Interviewer: The target is a micrococcal nuclease-like protein from Thermaceae, with this sequence: MGSRALGLLPWFLALVLALAPEGRLQGPVAVLRVVDGDTVELQGLGPVRLIGIDAPESTSNHRTSGPEEVRLGLEAKAFLARLLQGRKVWVELDVQERDRYRRVLAYLYLEDPRGDWIHGGRRFLQVNLELVRAGWAEPYTVPPNVRYAALYLQAAREARAKGVGMWGGGQASRPRGPAPDRKGCDPAYPTVCIPPPPPDLDCGDSPHRNFKVLPPDPHRFDRDGDGVGCEG

The starting binder is a nanobody: EVQLVESGGGLVQAGGSLRLSCAASGSIRRRREMGWYRQAPGKQRVVVASIDSGGSTKYSNSVKGRFTISRDNAKNTVYLQMNSLKPEDTAVYYCWLYAGFLRYYWGQGTQVTVSS

Computed backbone of the complex, before any changes:
């Protein structure tokens, strides 16, 4: 007669930290269009600027944005458009309700069963936070609207560490910057000091690998034209 | 055009102190993170300290407890207070600014020399 031991399975309850809006949610309201990665147009409210975050500019402006930022801005805009597609949002205001351009300043929420925000027994995603988590916006705190500033800073650190959004393709690592004394260094290689020809150098003549290359590339270290020299 | 100008470097005896300053000028709408590298002769640049927009600081292990980074947003300036200096702290120290969206700016560097 064999005895059965009733095995106790250890239940490690992971405390799921739920977030809660600190202010009143108003809505839902329709999203009329996505203007850029941090601005949307809402029915009845006009243009709404997302509090606490900043997205890359999606239009060219030679004073404040170049082509690289515009590429990132178009990606951020596309992400936000997909996130909001066919959906309505709830609106939470903070201390300052409009900016100097008369745009509404808000945190926006999507009802979603996967959301980590709880309000009235319902689950939400906060759009501002999701943009940071996806690596398409960075924290930008403008007093007095500081309600979730610490949360956004932590989310941005995590997005960078995971290499998501703009941090993909090795961008999570901080660039080393230009060489400190550029005298005798060819400007085509801004992150290392390689002298201009003559002599013409090959990758085997140099310990440098995976460095930035700009035109005209006088040593021809970037044969495939991707802006990276001596790949390996 | 953003410009970063370092100052406060020099020659100091071991055990001494220096305070580096880096003033940022130009059309900077946002200053996400500021910090200091150093590069000793023949070595790669390494991060010494950084401070983000929320005031959170980060230090390399070799300087923790001896160096303090701070920022003065009104003056657009970041500081590095360097105490208990050692000969191995000898390097060119560079200020850097992360302005967001993969945009970085660099100073020309300031020499710190710690004699034994």
């Amino acid at each position: 007669m064999g005895s059965r031991a009733l095995g106790l399975l250890p239940w490690f309850l992971a405390l799921v930290l739920a977030l809660a809006p600190e202010g009143r949610l108003q809505g839902p309201v329709a999203v009329l269009r996505v203007v850029d990665g941090d601005t949307v147009e809402l029915q009845g409210l006009g243009p709404v600027r997302l509090i606490g975050i900043d997205a890359p500019e999606s239009t060219s402006n030679h004073r404040t944005s170049g082509p690289e930022e515009v590429r990132l801005g178009l990606e951020a805009k596309a992400f936000l458009a997909r996130l909001l597609q066919g959906r309505k949002v709830w609106v939470e205001l903070d201390v300052q309700e409009r900016d100097r351009y008369r745009r509404v300043l808000a945190y926006l929420y999507l009802e979603d069963p996967r959301g980590d925000w709880i309000h009235g027994g319902r689950r939400f995603l906060q759009v501002n936070l999701e943009l940071v988590r996806a690596g398409w916006a960075e924290p930008y705190t403008v007093p007095p609207n500081v309600r979730y500033a610490a949360l956004y800073l932590q989310a941005a650190r995590e997005a960078r560490a995971k290499g998501v959004g703009m941090w993909g393709g090795g961008q999570a690592s901080r660039p080393r910057g230009p060489a400190p004394d550029r005298k005798g260094c060819d400007p085509a290689y801004p992150t290392v000091c390689i002298p201009p020809p003559p002599p013409d150098l090959d990758c085997g003549d140099s310990p440098h690998r995976n460095f930035k290359v700009l035109p005209p590339d006088p040593h021809r270290f970037d044969r495939d034209g991707d802006g990276v020299g001596c790949e390996g | 055009e953003v410009q970063l100008v370092e100052s406060g470097g020099g020659l100091v005896q071991a055990g001494g102190s220096l305070r580096l300053s880096c003033a940022a000028s130009g059309s900077i709408r946002r200053r996400r993170e500021m910090g200091w590298y150093r590069q000793a002769p023949g070595k790669q640049r390494v991060v010494v300290a950084s401070i983000d927009s929320g005031g959170s600081t980060k230090y390399s292990n070799s300087v923790k407890g001896r160096f303090t980074i701070s920022r003065d947003n009104a003056k657009n300036t970041v500081y590095l207070q360097m105490n208990s200096l050692k000969p191995e702290d000898t390097a060119v120290y560079y200020c850097w600014l992360y302005a967001g969206f993969l945009r970085y700016y660099w100073g020309q560097g300031t020499q710190v020399t710690v004699s034994s």

What is the site like?

Designer: It is mostly helices and loops. The target offers acidic D54, E69 and E138, basic R157 and R160, and nonpolar surfaces at Y140, L153, M166 and W167. Numbering is sequential along each chain, with no antibody scheme. All structures and binding effects here are computed, and none has been tested experimentally.

Interviewer: The starting nanobody is our first template, the design to beat. What happens to binding with S53V+G54D?

Designer: It probably improves, and this candidate becomes the template. In CDR2, serine and glycine only graze the target's L153. Both replacements rest against it, and the aspartate forms a salt bridge with the target's R157. Either the nonpolar contact or the charge pairing could account for the gain.

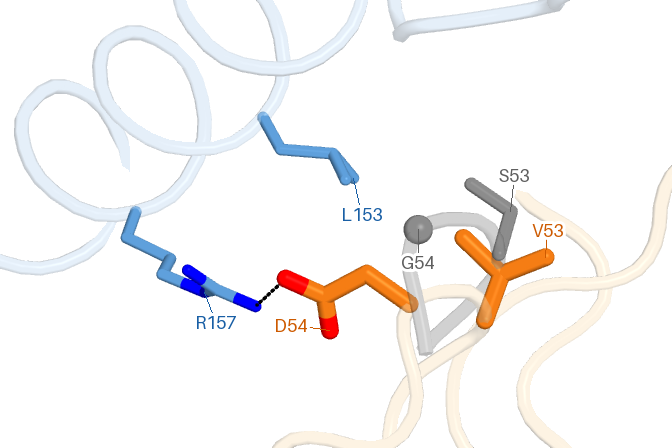
S53V+G54D near the target's L153 and R157, with old side chains gray, new ones orange and target residues blue. Here and below, any dashes link polar atoms that lie close in one sampled model; a bond that most other predictions lack is treated as absent in the text.

Interviewer: I need a binder at least as good as the template. Does R29K clear that bar?

Designer: Yes, it is predicted to match the template, which stays as it is. Arginine and lysine at this CDR1 position both just brush the target's Y140, and the positive charge is conserved.

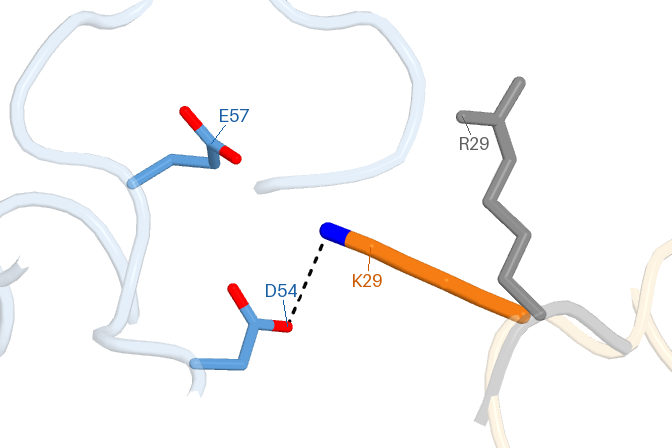
R29K near the target's D54 and E57, with the old binder overlaid on the new pose.

Interviewer: Would R30L+D54G hold the target more firmly?

Designer: No, far less firmly, by prediction. The template's R30, in CDR1, pairs with the target's D54 and E69, while the binder's own D54 pairs with R157. This candidate removes both charged side chains and cannot be placed reliably, so the blame can't be divided.

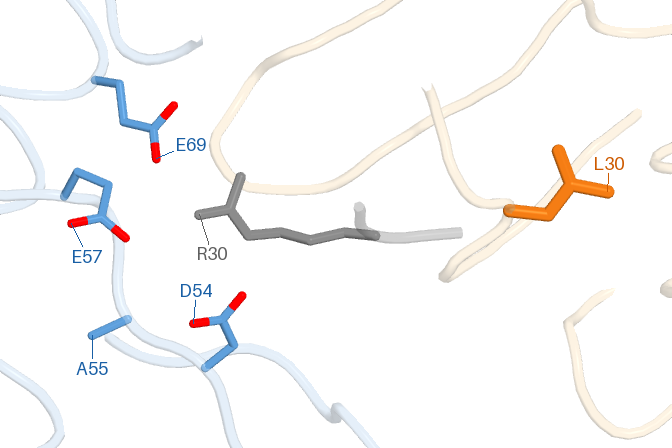
R30L overlaid on the earlier pose, near the target's D54, E57 and E69.

Interviewer: What happens to binding with S56I+F101H?

Designer: It probably deteriorates sharply. In CDR3, F101 lies against the target's D54, A55, P56, E138 and M166. Histidine keeps most of these and adds hydrogen bonds to the target's E69 and D54 backbone, but loses M166, and the binder shifts. In CDR2, I56 makes no lasting contact where serine skimmed the target's R157. Polar bonds may be a poor trade for phenylalanine's nonpolar fit, though either change could be responsible.

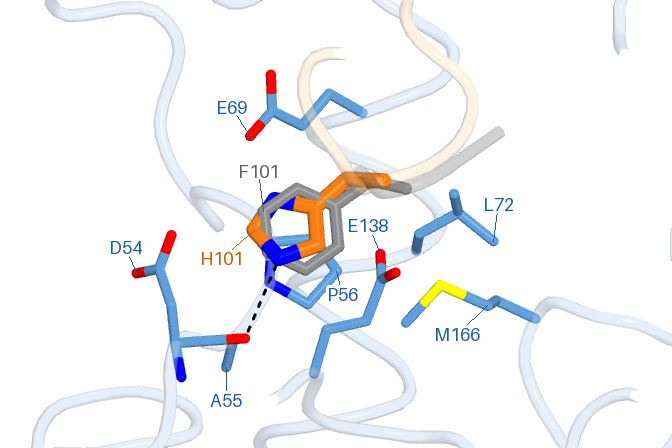
F101H among the target's D54, P56, E69, E138 and M166.

Interviewer: Is V53T+Y98I at least as good as the template?

Designer: No, it is predicted to fall far short, with no dependable binding arrangement. In CDR3, Y98 hydrogen-bonds to the target's E138 and leans on both it and W167. Isoleucine has neither the ring nor the hydroxyl, while threonine adds polarity where valine met the target's L153. Both could hurt.

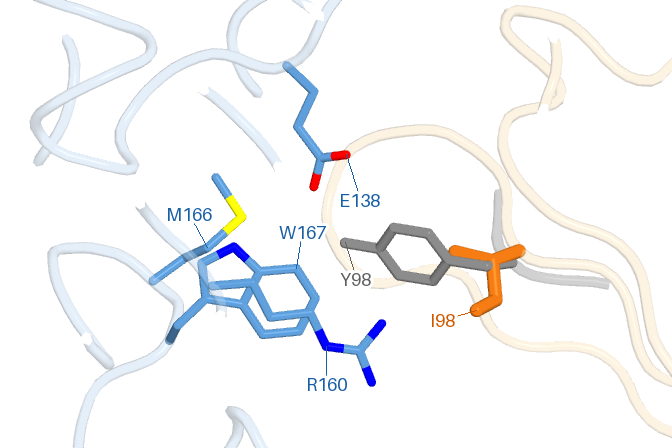
Y98I overlaid on the earlier pose, near the target's E138 and W167.

Interviewer: Would Y98D alone give a firmer hold?

Designer: No, the expected hold is far weaker, and the binder's placement is uncertain. Aspartate gives up the ring against the target's W167 and would put a negative charge beside its E138, where tyrosine donates a hydrogen bond.

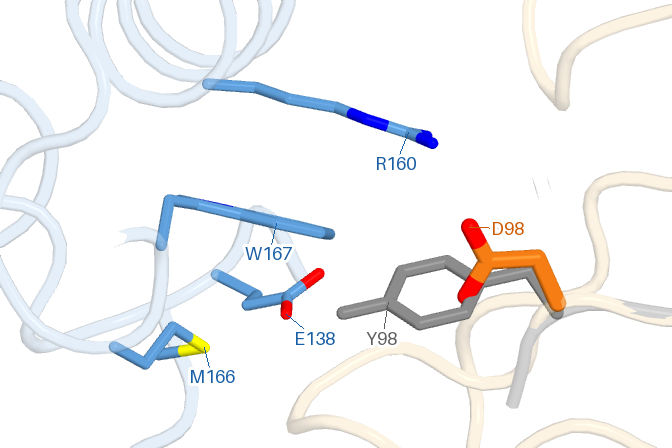
Y98D overlaid on the earlier pose, near the target's E138 and W167.

Interviewer: How does binding respond to L102Y?

Designer: It probably deteriorates badly. This CDR3 leucine nestles among the target's L72, M166, W167 and Q171. Tyrosine may be too bulky for that space, but the candidate has no trustworthy modeled complex to confirm it.

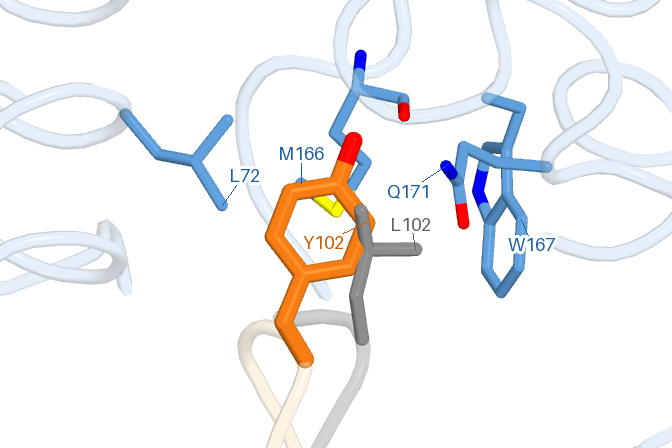
L102Y overlaid on the earlier pose, among the target's L72, M166, W167 and Q171.

Interviewer: Does D54N in the binder measure up to the template?

Designer: No, it is predicted to fall well short. Asparagine is similar in size but neutral, so the salt bridge to the target's R157 goes, and contact with L153 fades. The binder shifts, its V53 leaving L153 and its E33 trading the target's R160 for R176. The negative charge appears to help anchor CDR2.

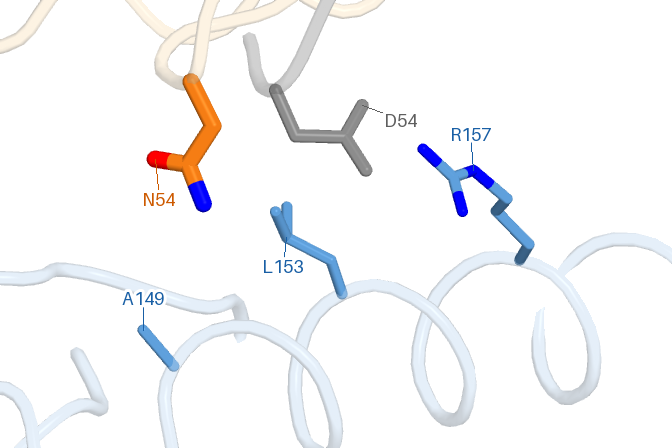
The binder's D54N near the target's A149, L153 and R157.

Interviewer: Would D52N grip more firmly?

Designer: No, the computed grip is much weaker. The binder's D52 also pairs with the target's R157, which asparagine hardly reaches. As the binder moves, its D54 loses that arginine too, and its V53 comes off the target's L153. The two CDR2 aspartates seem to work together.

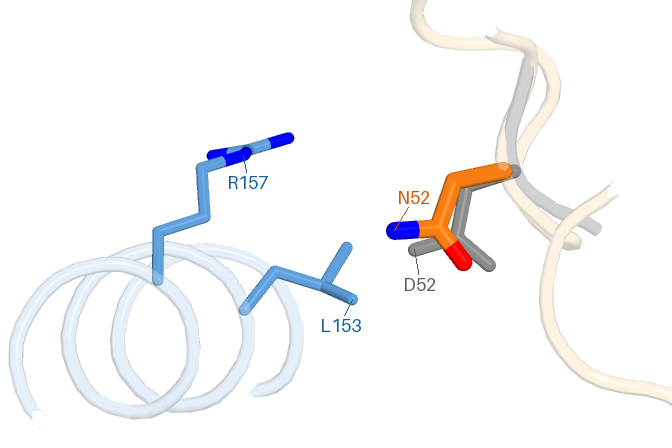
D52N near the target's L153 and R157, with the old binder overlaid on the new pose.

Interviewer: What happens when the binder carries R30L by itself?

Designer: Binding probably improves, and this becomes the template. Arginine's salt bridges to the target's D54 and E69 give way to leucine lying against its D54, E138 and Y140. The binder's R29 also settles onto Y140. A nonpolar fit apparently serves better here than those charge pairs, which must compete with water. It also suggests that R30L+D54G suffers from losing the aspartate.

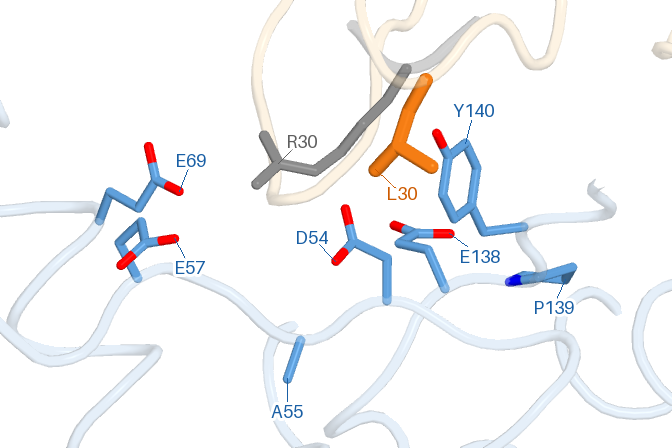
R30L among the target's D54, E69, E138 and Y140.

Interviewer: Does E33D+G100P clear the bar this template sets?

Designer: No, it is expected to fall far below it, and no reliable placement emerges. In CDR1, E33 forms a salt bridge with the target's R160, which a shorter aspartate might not reach. In CDR3, G100 only grazes the target's E138, but proline could distort the loop. The two effects can't be separated.

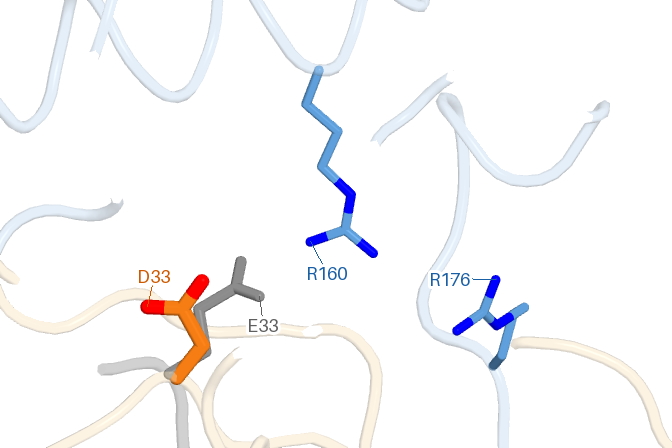
E33D near the target's R160 and R176.

Interviewer: Would L30D hold on more firmly?

Designer: No, less firmly, according to the prediction. Aspartate keeps none of leucine's steady contacts with the target's D54, E138 and Y140. The binder shifts, and its R32 loses a salt bridge to E138. That acidic patch plausibly repels another acid.

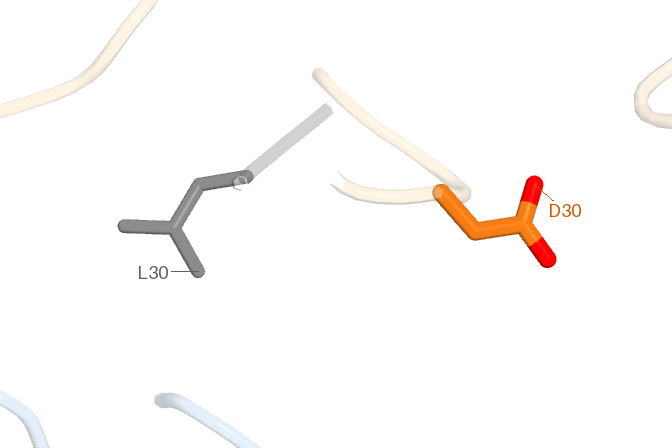
L30D, with the old binder overlaid on the new pose.

Interviewer: What does R32M+Y104D do to binding?

Designer: It probably stays level, so the template is kept. In CDR1, methionine rests on the target's E138 and P139, giving up arginine's salt bridge to E138 but removing a like charge near R157. In CDR3, aspartate replaces tyrosine's hydrogen bond to the target's R160 with a salt bridge to R174 and contact with P175. The binder's E33 also loses R160. Gains and losses may cancel.

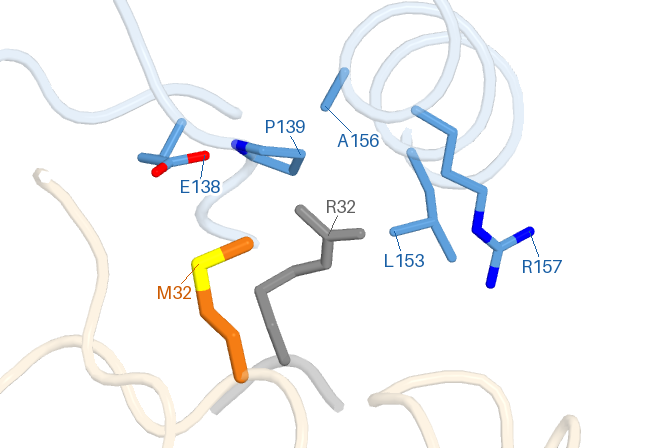
R32M near the target's E138, P139, L153 and R157.

Interviewer: Is L30I+D54E at least the template's equal?

Designer: No, it is predicted to fall far short, and it sits differently on the target. Isoleucine meets the target's D54 and Y140 but not E138. Glutamate still touches the target's L153 but makes no bridge to R157, despite its charge. Length may matter at binder position 54, though isoleucine's branching could contribute.

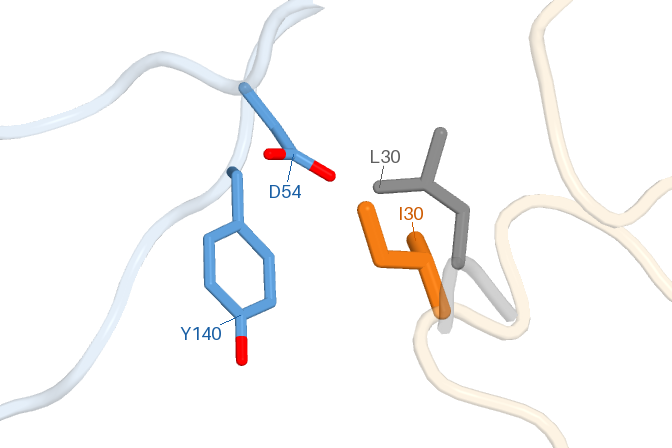
L30I near the target's D54 and Y140, with the old binder overlaid on the new pose.

Interviewer: Would D54Q+F101L tighten the hold?

Designer: No, the modeled hold is far looser, with no settled position on the target. Glutamine lacks the charge that pairs with the target's R157, and leucine lacks the broad ring lying against its P56, E138 and M166. Either loss might be enough.

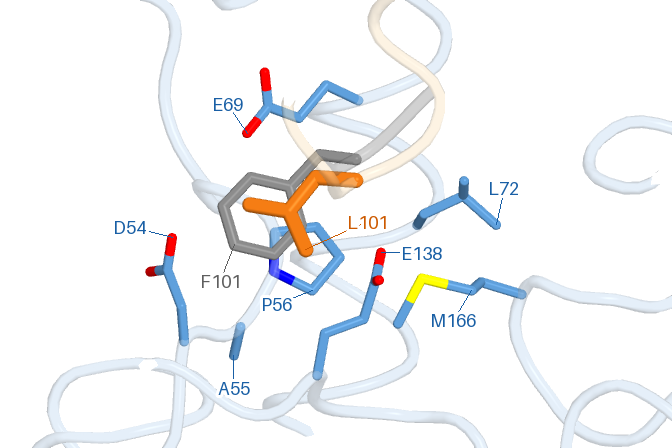
F101L among the target's D54, P56, E138 and M166.

Interviewer: And what happens with D54G+F101Y?

Designer: Binding probably deteriorates greatly, and the complex is too uncertain to read. Glycine removes the side chain that meets the target's L153 and R157, while tyrosine adds a hydroxyl to the ring beside its P56 and M166. Since losing that aspartate looks costly already, this says little about tyrosine itself.

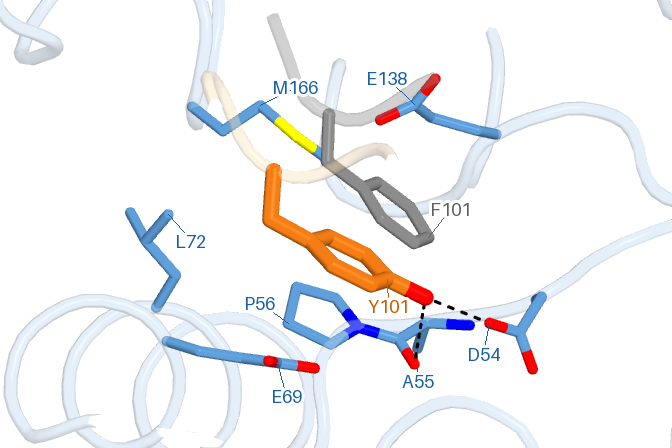
F101Y among the target's D54, P56, E138 and M166.

Interviewer: Does Y98H meet the template's standard?

Designer: No, it is predicted to miss by a wide margin, with no credible placement. Histidine is aromatic and can form hydrogen bonds, but it may be too short to bond with the target's E138 while covering W167 as tyrosine does.

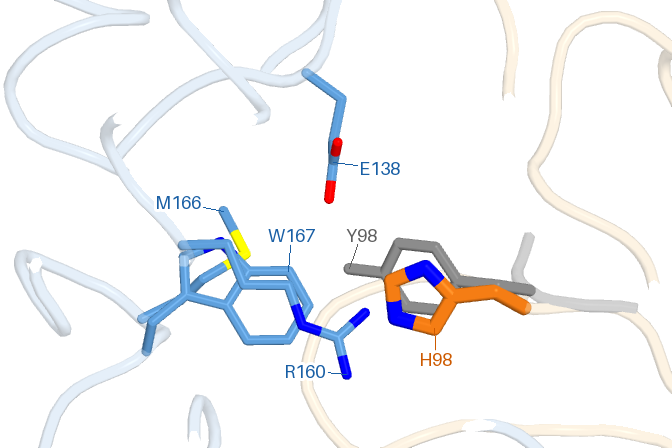
Y98H overlaid on the earlier pose, near the target's E138 and W167.

Interviewer: Which design comes out best overall?

Designer: The one carrying R30L+S53V+G54D. It is predicted to bind far better than the starting nanobody, and its interface is modeled with confidence. Its sequence is: EVQLVESGGGLVQAGGSLRLSCAASGSIRLRREMGWYRQAPGKQRVVVASIDVDGSTKYSNSVKGRFTISRDNAKNTVYLQMNSLKPEDTAVYYCWLYAGFLRYYWGQGTQVTVSS

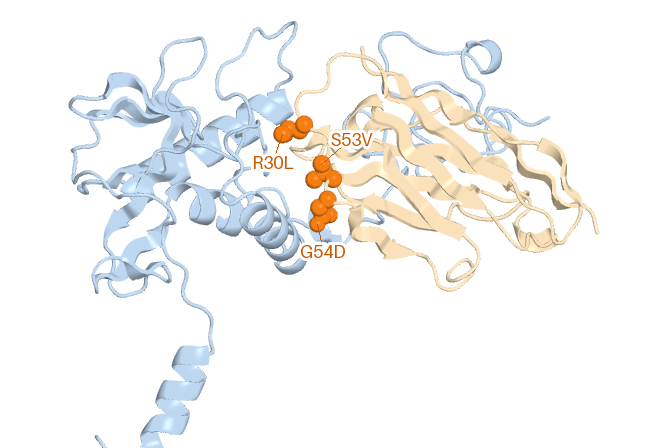
The whole final complex, with the target pale blue, the binder pale orange and the side chains from R30L+S53V+G54D as orange spheres.

Interviewer: So what does this target want from a binder?

Designer: In CDR2, the predictions favor aspartates at 52 and 54, both paired with the target's R157, with V53 against its L153. In CDR1, they favor leucine at 30, against the target's D54, E138 and Y140. In CDR3, they favor tyrosine at 98, spanning the target's E138 and W167, and leucine at 102 beside its M166 and W167.

The binder's F101 makes broad contact and its E33 pairs with the target's R160, so both look worth keeping, although neither is changed alone. There seems to be more freedom at binder position 29, which accepts lysine, and at 32 and 104, which accept methionine and aspartate together.

The predictions argue against neutralizing either CDR2 aspartate, placing an acid at 30 or 98, shrinking the tyrosine at 98, or putting a bulky ring at 102. They favor charge pairing around the target's R157, and well-fitted nonpolar and aromatic side chains around its E138.